The target was an AMP-dependent synthetase and ligase from Enterobacteriaceae.

Target sequence: MESLPGRKKDIIVRGGENISSREVEDILLQHPKIHDACVVAMPDERLGERSCAYVVLKAPHHSLSLEEVVAFFSRKRVAKYKYPEHIVVIEKLPRTASGKIQKFLLRKDIMRRLTQDVCE

Starting nanobody, numbered sequentially along the chain: DVQLVESGGGLVQAGGSLRLSCAASGFTFSNAIMYWGRQAPGKGREWVSGIWPGGSPLAYASSVKGRFTISRDNAKNTLYLQMNNLKPEDTALYYCARLEDLSRREFYWGQGTQVTVSS

The predicted pose of the binder on its target:
């Protein structure tokens, strides 16, 4: 399930623009509601990829909308192509014992979430 | 003008195998997450399997895991479903689907190909 050697960087290619998922994650972690964050690429027919942010909130019963995140990125003067385009709030991120986030599991979760309403 | 055309269905004895194909056109197949779904007589439609543009990750419904294999050939714009050890409960109309709109979670479905598994 791995890509070619030497190309395991967390880069999202959106319409020919390279987005560092680490850079976006670091910005998200500055948001006062966010405890933990992981950004994954989603396939997009026209752009190739778009970004999807999985976030863990600091407090239960809080919510976080995409609009709030966009406003936050705008205030930080981040280039617009780097903005997350989908937000998923989750209770915890899947990690190995060494603390590495298992992005493959998040990509599978995206696929499951997309089919949930179709099959119901 | 998106088209998804399924083929390869038919009548097969329990324990047998079939290979379904879905010919895709009118969109950039190599950028799309693709799915198989099915609808048994008198039941609602259920998803069967999904596959990312690069061939991984894969997902399967628990009822078919270990028996069915989804695959794709991006050069031929074709999605496949290899179905082994078929059971009567696999009898259904099988559909190819693509994610049409991420934000609205909308899918484009083909017309389907009938699979009938006799005991």

All structures and binding outcomes described here were computed predictions, and none was measured.

## Round 1: Y35R/P57E

Y35R/P57E was predicted to bind worse than the starting design, which remained the incumbent. Binder Tyr35 in CDR1 had rested against target Met111 and Thr115, and Pro57 in CDR2 against target Phe104, Arg107 and Lys108. The variant could not be placed reliably. Glutamate might seem suited to those basic neighbours, but putting charges at both packing positions probably cost more than any attraction repaid.

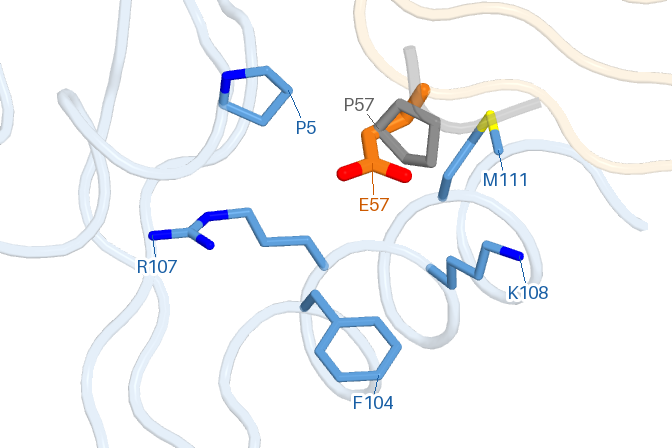
P57E near target Phe104, Arg107 and Lys108, with the old side chain in gray, the new one in orange and target residues in blue. Throughout, dashed lines are the polar contacts of just the one model drawn; some don't hold up in repeat predictions, and the text doesn't count them.

## Round 2: P53L/R105S

A weaker binder was expected from P53L/R105S, so the incumbent stayed. Binder Pro53 in CDR2 had lain against target Pro43, while Arg105 in CDR3 had formed a salt bridge with target Asp117. The new binding geometry was uncertain, but serine could not supply that charge pair, and replacing proline may have loosened CDR2.

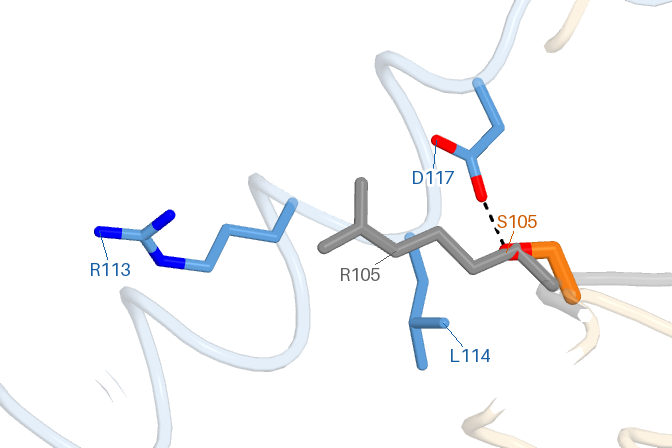
R105S beside target Arg113, Leu114 and Asp117.

## Round 3: W52G/L102F

With W52G/L102F, the nanobody was predicted to bind worse, and the variant was set aside. Binder Trp52 in CDR2 had spanned target Ala41, Met42, Pro43, Arg107 and Met111, and Leu102 in CDR3 had met target Met42 and Leu114. No dependable complex emerged. Removing the broad indole ring plausibly left a gap, although the effects of the two substitutions could not be separated.

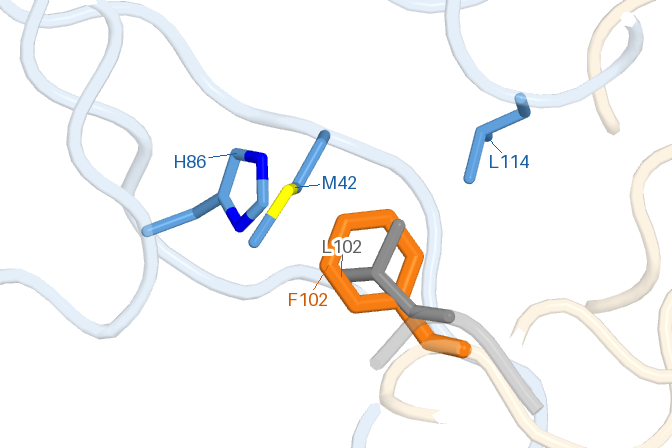
L102F with target Met42, His86 and Leu114.

## Round 4: L102F/R105K

L102F/R105K was predicted to bind far better than the starting design and became the incumbent. In CDR3, Phe102 kept leucine's contacts with target Met42 and Leu114 and also reached His86 and Ile110. Binder Lys105 preserved the salt bridge to target Asp117 and lay against that residue. Elsewhere, binder Ser103 gained a hydrogen bond to target His86, Tyr35 reached target Leu114 and Trp52 reached target Ile110, while Pro57 lost contact with target Phe104.

The larger ring probably filled this mostly nonpolar patch more completely, though the gain belonged to the pair. The result also pointed to W52G as the likelier liability in round 3.

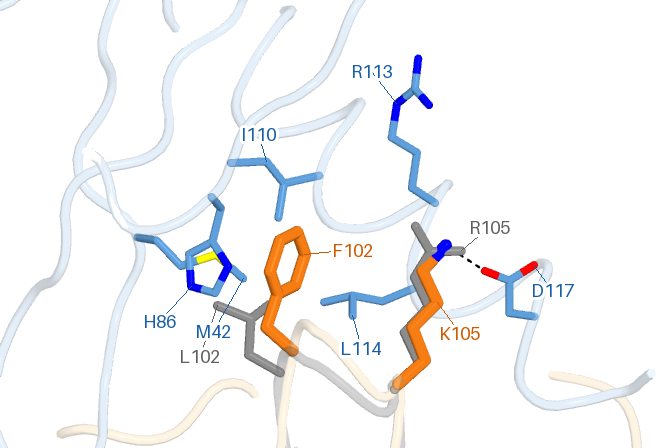
L102F/R105K among target Met42, His86, Ile110, Leu114 and Asp117.

## Round 5: G50M/W52Q

The CDR2 pair G50M/W52Q was expected to be a much weaker binder than the new incumbent and was dropped. Binder Gly50 had only grazed target Met111, whereas Trp52 had covered target Pro43, Arg107, Ile110 and Met111. The variant had no trustworthy placement. Glutamine offered less nonpolar surface than tryptophan, and methionine may have needed more room than position 50 allowed.

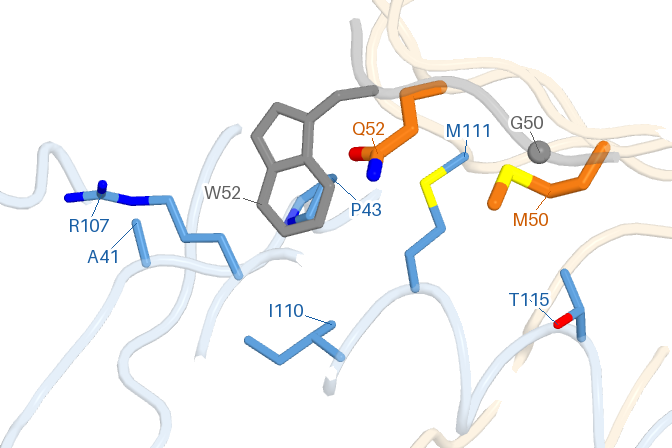
G50M/W52Q facing target Pro43, Arg107, Ile110 and Met111.

## Round 6: N31S/I51V

N31S/I51V was predicted to bind worse and was not kept. In CDR1, Asn31 had leaned on target Glu45 and hydrogen-bonded to its backbone, while the shorter Ser31 merely brushed target Pro43, Asp44 and Glu45. Position 51 in CDR2 stayed in marginal contact with target Met111. The looser CDR1 contact may have mattered, but valine could also have altered the nanobody's internal packing.

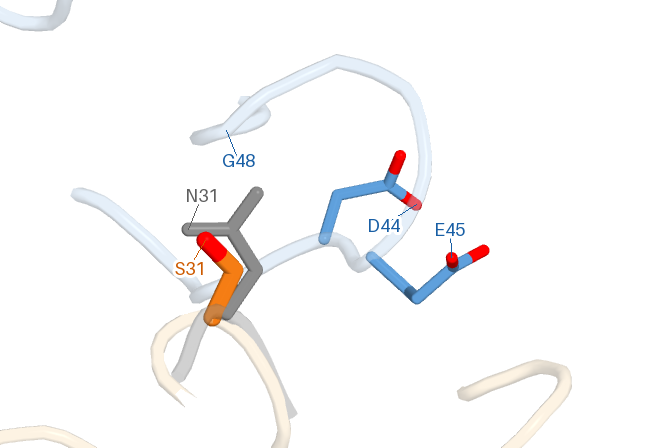
N31S next to target Asp44, Glu45 and Gly48.

## Round 7: F27D/F102E

The incumbent held against F27D/F102E, which was predicted to bind far worse. Binder Phe27 in CDR1 had lain along target Glu45, and Phe102 against target Met42, His86, Ile110 and Leu114. The new contacts could not be assigned with confidence. Aspartate may have repelled target Glu45, and burying glutamate in a largely nonpolar patch would have carried a desolvation cost.

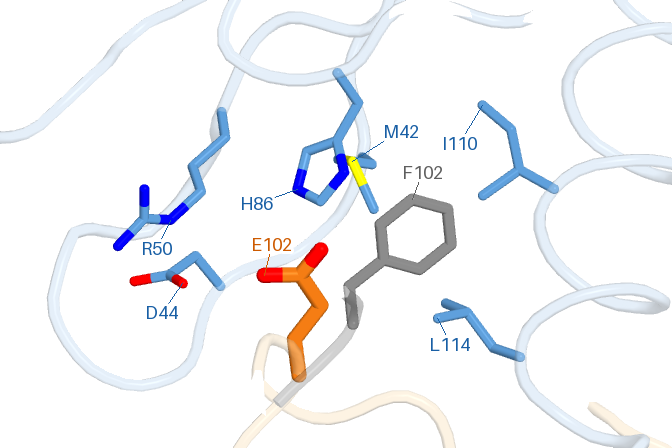
F102E with target Met42, His86, Ile110 and Leu114.

## Round 8: W52G/K105L

W52G/K105L was expected to be a far weaker binder and was discarded. It removed the binder's indole from target Pro43, Arg107, Ile110 and Met111, together with the positive charge that had paired with target Asp117. No reliable arrangement was found, plausibly because CDR2 and CDR3 each lost a hold on the target.

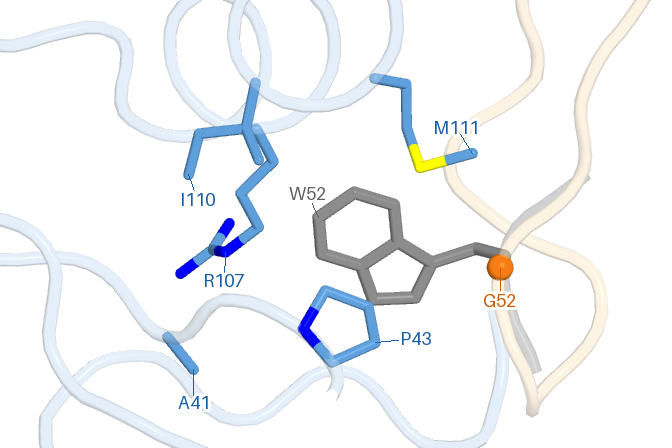
W52G opposite target Pro43, Arg107, Ile110 and Met111.

## Round 9: N31R/G50M

Carrying N31R/G50M, the nanobody was predicted to bind much worse, leaving the incumbent unchanged. Binder Asn31 had hydrogen-bonded to the backbone of target Glu45, and Gly50 had sat at the edge of target Met111. Arginine might have been expected to suit the acidic target loop, yet the complex was poorly defined. Either longer side chain could have crowded the interface.

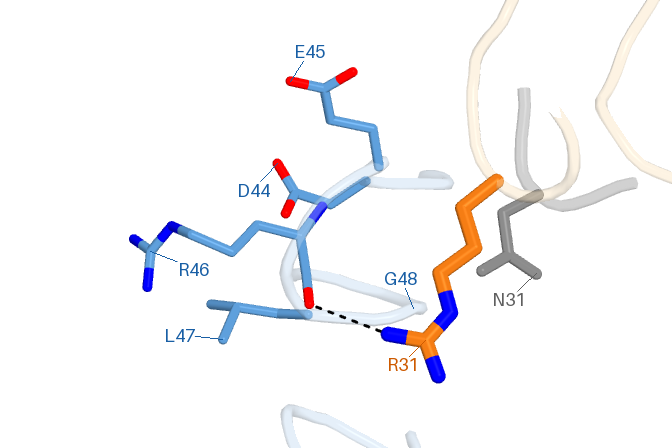
N31R alongside the target stretch from Asp44 to Gly48.

## Round 10: G50F/W52D

A far weaker binder was expected from G50F/W52D, and neither substitution was retained. Binder Gly50 and Trp52 had both bordered target Met111, with the tryptophan also reaching target Pro43, Arg107 and Ile110. The variant's position on the target was unresolved. A ring at position 50 apparently could not stand in for the one at 52, at least with a carboxylate beside it.

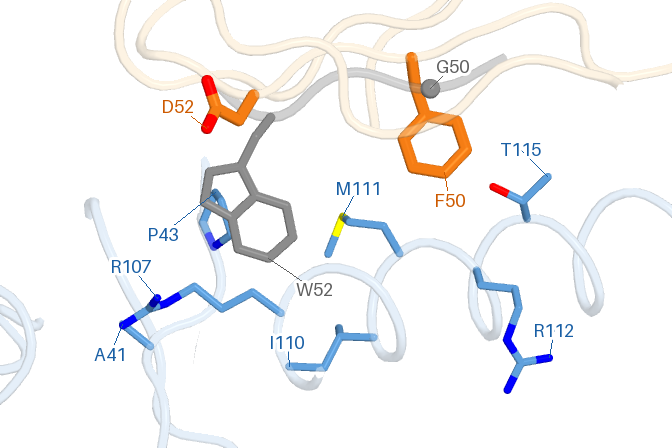
G50F/W52D near target Pro43, Arg107, Met111 and Thr115.

## Round 11: G50S/F102Q

G50S/F102Q was predicted to bind far worse, so the incumbent stood. Serine added a small polar group where binder Gly50 had skimmed target Met111, and glutamine replaced the ring lying on target Met42, His86, Ile110 and Leu114. The variant lacked a credible placement. Read with round 7, this suggested that position 102 preferred a nonpolar side chain, although neither round tested it alone.

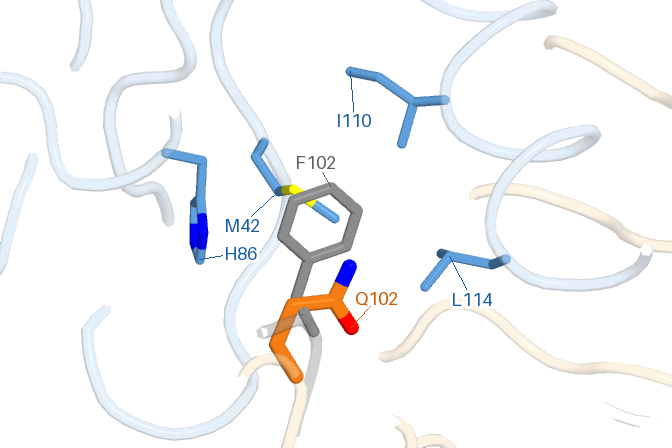
F102Q laid onto the earlier design's pose, with target Met42, His86, Ile110 and Leu114.

## Round 12: A32S/I33L

The CDR1 pair A32S/I33L was expected to be a stronger binder and was carried forward with L102F/R105K. Binder Ala32 had made no consistent contact, whereas Ser32 lightly met target Glu45. Binder Leu33 kept isoleucine's partners, target Pro43 and Met111.

The clearer changes lay elsewhere. Binder Tyr35 gained a hydrogen bond to the backbone of target Met111, Asn31 reached target Gly48, and Lys105 reached target Leu114. Adding a hydroxyl and moving a side-chain branch may together have let the surrounding interface settle more closely.

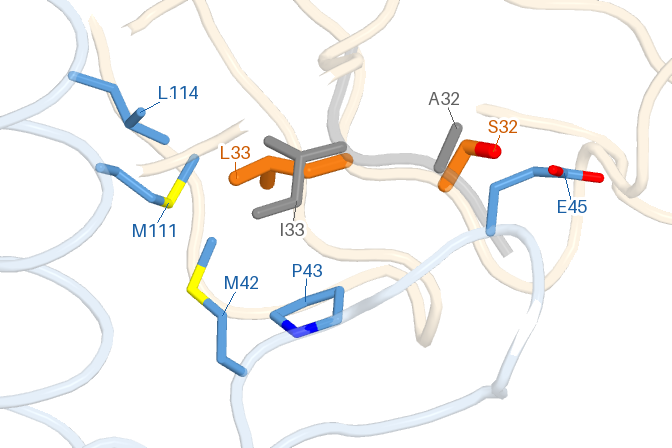
A32S/I33L with target Pro43, Glu45 and Met111.

## Round 13: N31R/W52G

Against this incumbent, N31R/W52G was predicted to bind far worse and was rejected. Binder Asn31 had engaged target Glu45 and Gly48, while Trp52 had linked target Pro43 to the helical Arg107, Ile110 and Met111. The modelled complex was too uncertain to interpret. As in rounds 3 and 8, loss of the indole was a plausible cause, though arginine may have contributed.

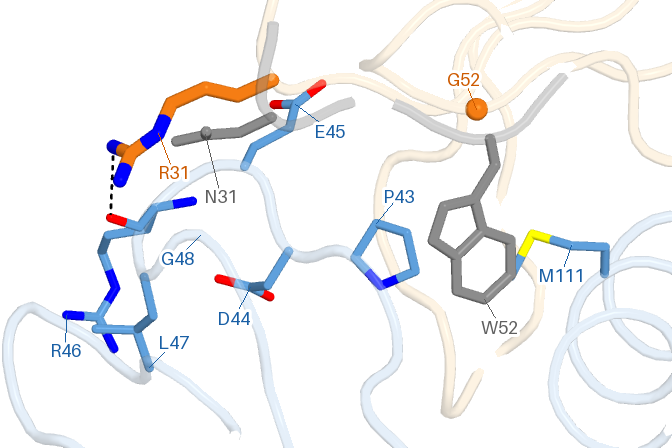
N31R/W52G near target Pro43, Glu45, Gly48 and Met111.

## Round 14: L58F/R104L

L58F/R104L was expected to be a much weaker binder, and the incumbent remained. Position 58 in CDR2 only brushed target Lys108 and Met111 before and after, and position 104 in CDR3 had no steady partner in either form. These local contacts did not explain the result.

The nanobody did shift on the target, however. Binder Phe27 and Thr28 lost their contacts with target Glu45, and Asn31 left target Gly48. A new hydrogen bond from binder Ser32 to target Glu45, and contact between framework Trp47 and target Cys119, apparently did not compensate.

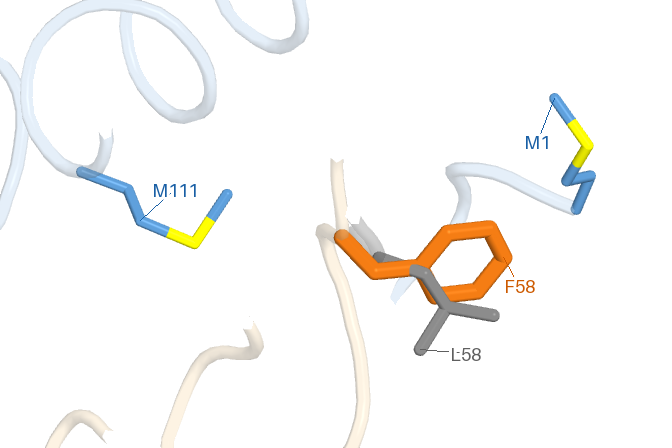
L58F with target Met1 and Met111.

## Round 15: L58I/S103D

With L58I/S103D, the design was predicted to bind better, and both substitutions joined the incumbent. Binder Ile58 still only grazed target Lys108 and Met111, and Asp103 in CDR3 kept serine's hydrogen bond to target His86. Elsewhere, binder Trp47 gained contact with target Val118, Ala59 met target Glu120, and Tyr60 formed a backbone-to-backbone hydrogen bond with that glutamate. Binder Asn31 lost both its packing and its hydrogen bond with target Glu45.

A carboxylate may have suited the histidine better, and beta-branched isoleucine may have steadied the backbone facing the target's C-terminal tail. Neither effect was isolated.

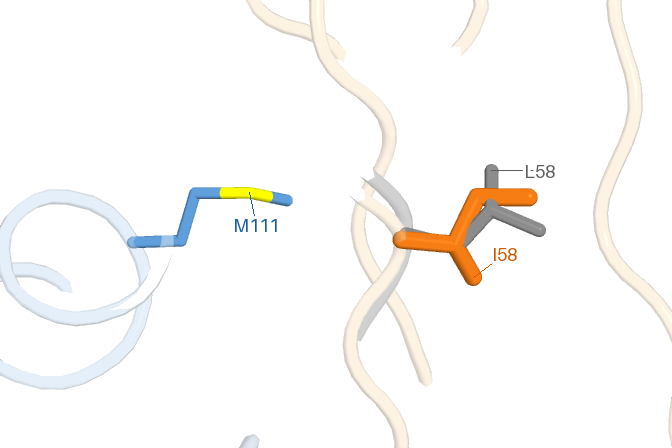
L58I beside target Met111.

## Round 16: S32N/I51L

S32N/I51L was predicted to bind far worse and was not adopted. Binder Asn32 made fuller contact with target Glu45 than serine had, while Leu51, like isoleucine, scarcely reached target Met111. Meanwhile, binder Tyr35, Trp47 and Ala59 lost their packing against target Leu114, Val118 and Met111, respectively. The closer fit at the target loop seemed to be outweighed by losses along the helix and tail.

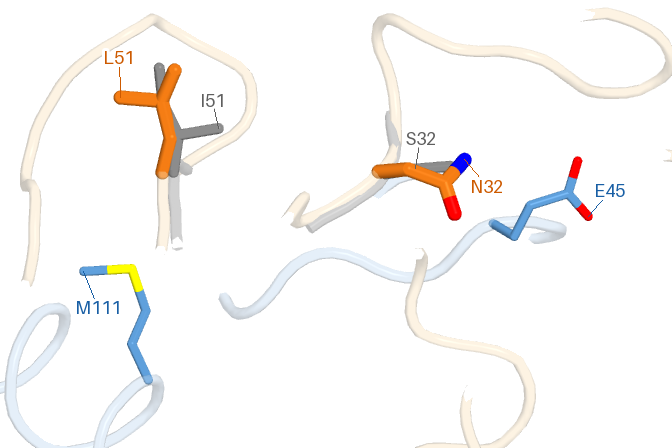
S32N/I51L with target Glu45 and Met111.

## Round 17: L33H/G50F

A much weaker binder was expected from L33H/G50F, so the incumbent was retained. Binder Leu33 had nestled against target Pro43 and Met111, with Gly50 just within reach of that methionine. No convincing binding geometry emerged. Histidine may have been too polar for this surface, and phenylalanine too bulky for the glycine's place.

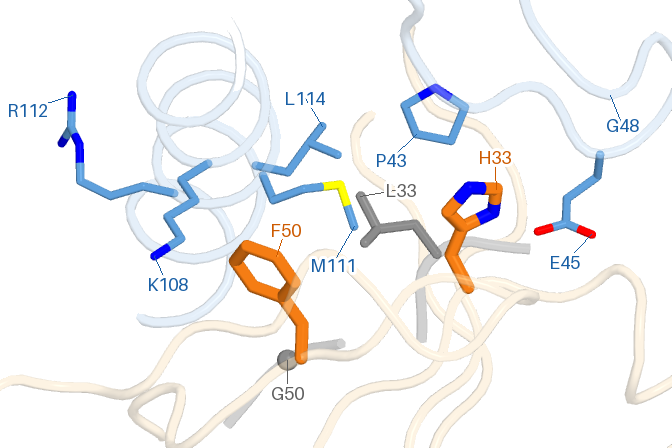
L33H/G50F near target Pro43, Met111 and Leu114.

## The resulting design

The best design came from round 15. It carried A32S/I33L/L58I/L102F/S103D/R105K, had a confidently modelled interface and was predicted to bind far better than the starting nanobody.

Final sequence: DVQLVESGGGLVQAGGSLRLSCAASGFTFSNSLMYWGRQAPGKGREWVSGIWPGGSPIAYASSVKGRFTISRDNAKNTLYLQMNNLKPEDTALYYCARLEDFDRKEFYWGQGTQVTVSS

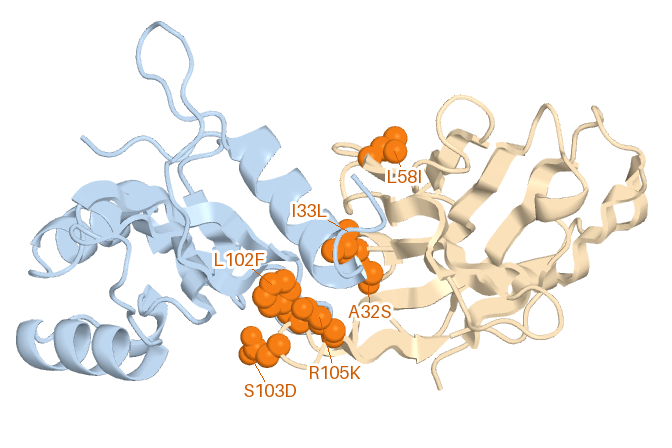
The whole final complex, with the target in pale blue, the binder in pale orange and side chains that differ from the start as orange spheres.

The predictions favored a binder that covered target Met42 and Pro43 and the helical Ile110, Met111 and Leu114 with nonpolar side chains. Aromatic rings at binder positions 52 and 102 appeared central, supported by Leu33, Tyr35, Pro53, Pro57, Leu99 and Phe107. At the edges, binder Phe27 and Thr28 held target Glu45, while Trp47, Ala59 and Tyr60 engaged the target's tail.

Around that core, the favored design had a small serine at binder position 32, isoleucine at 58 and a hydrogen-bond partner for target His86 at 103. It also kept a positive charge at 105, although in the final model that lysine bonded to the backbone of target Arg113 in place of its earlier salt bridge.

The predictions disfavored variants that replaced binder Trp52, made position 102 polar or charged, or gave Gly50 a side chain, as well as those that changed binder Asn31 or Ile51. Because substitutions always came in pairs, these preferences remained inferences. Overall, the predictions favored preserving the aromatic core and making modest changes of shape and polarity around it.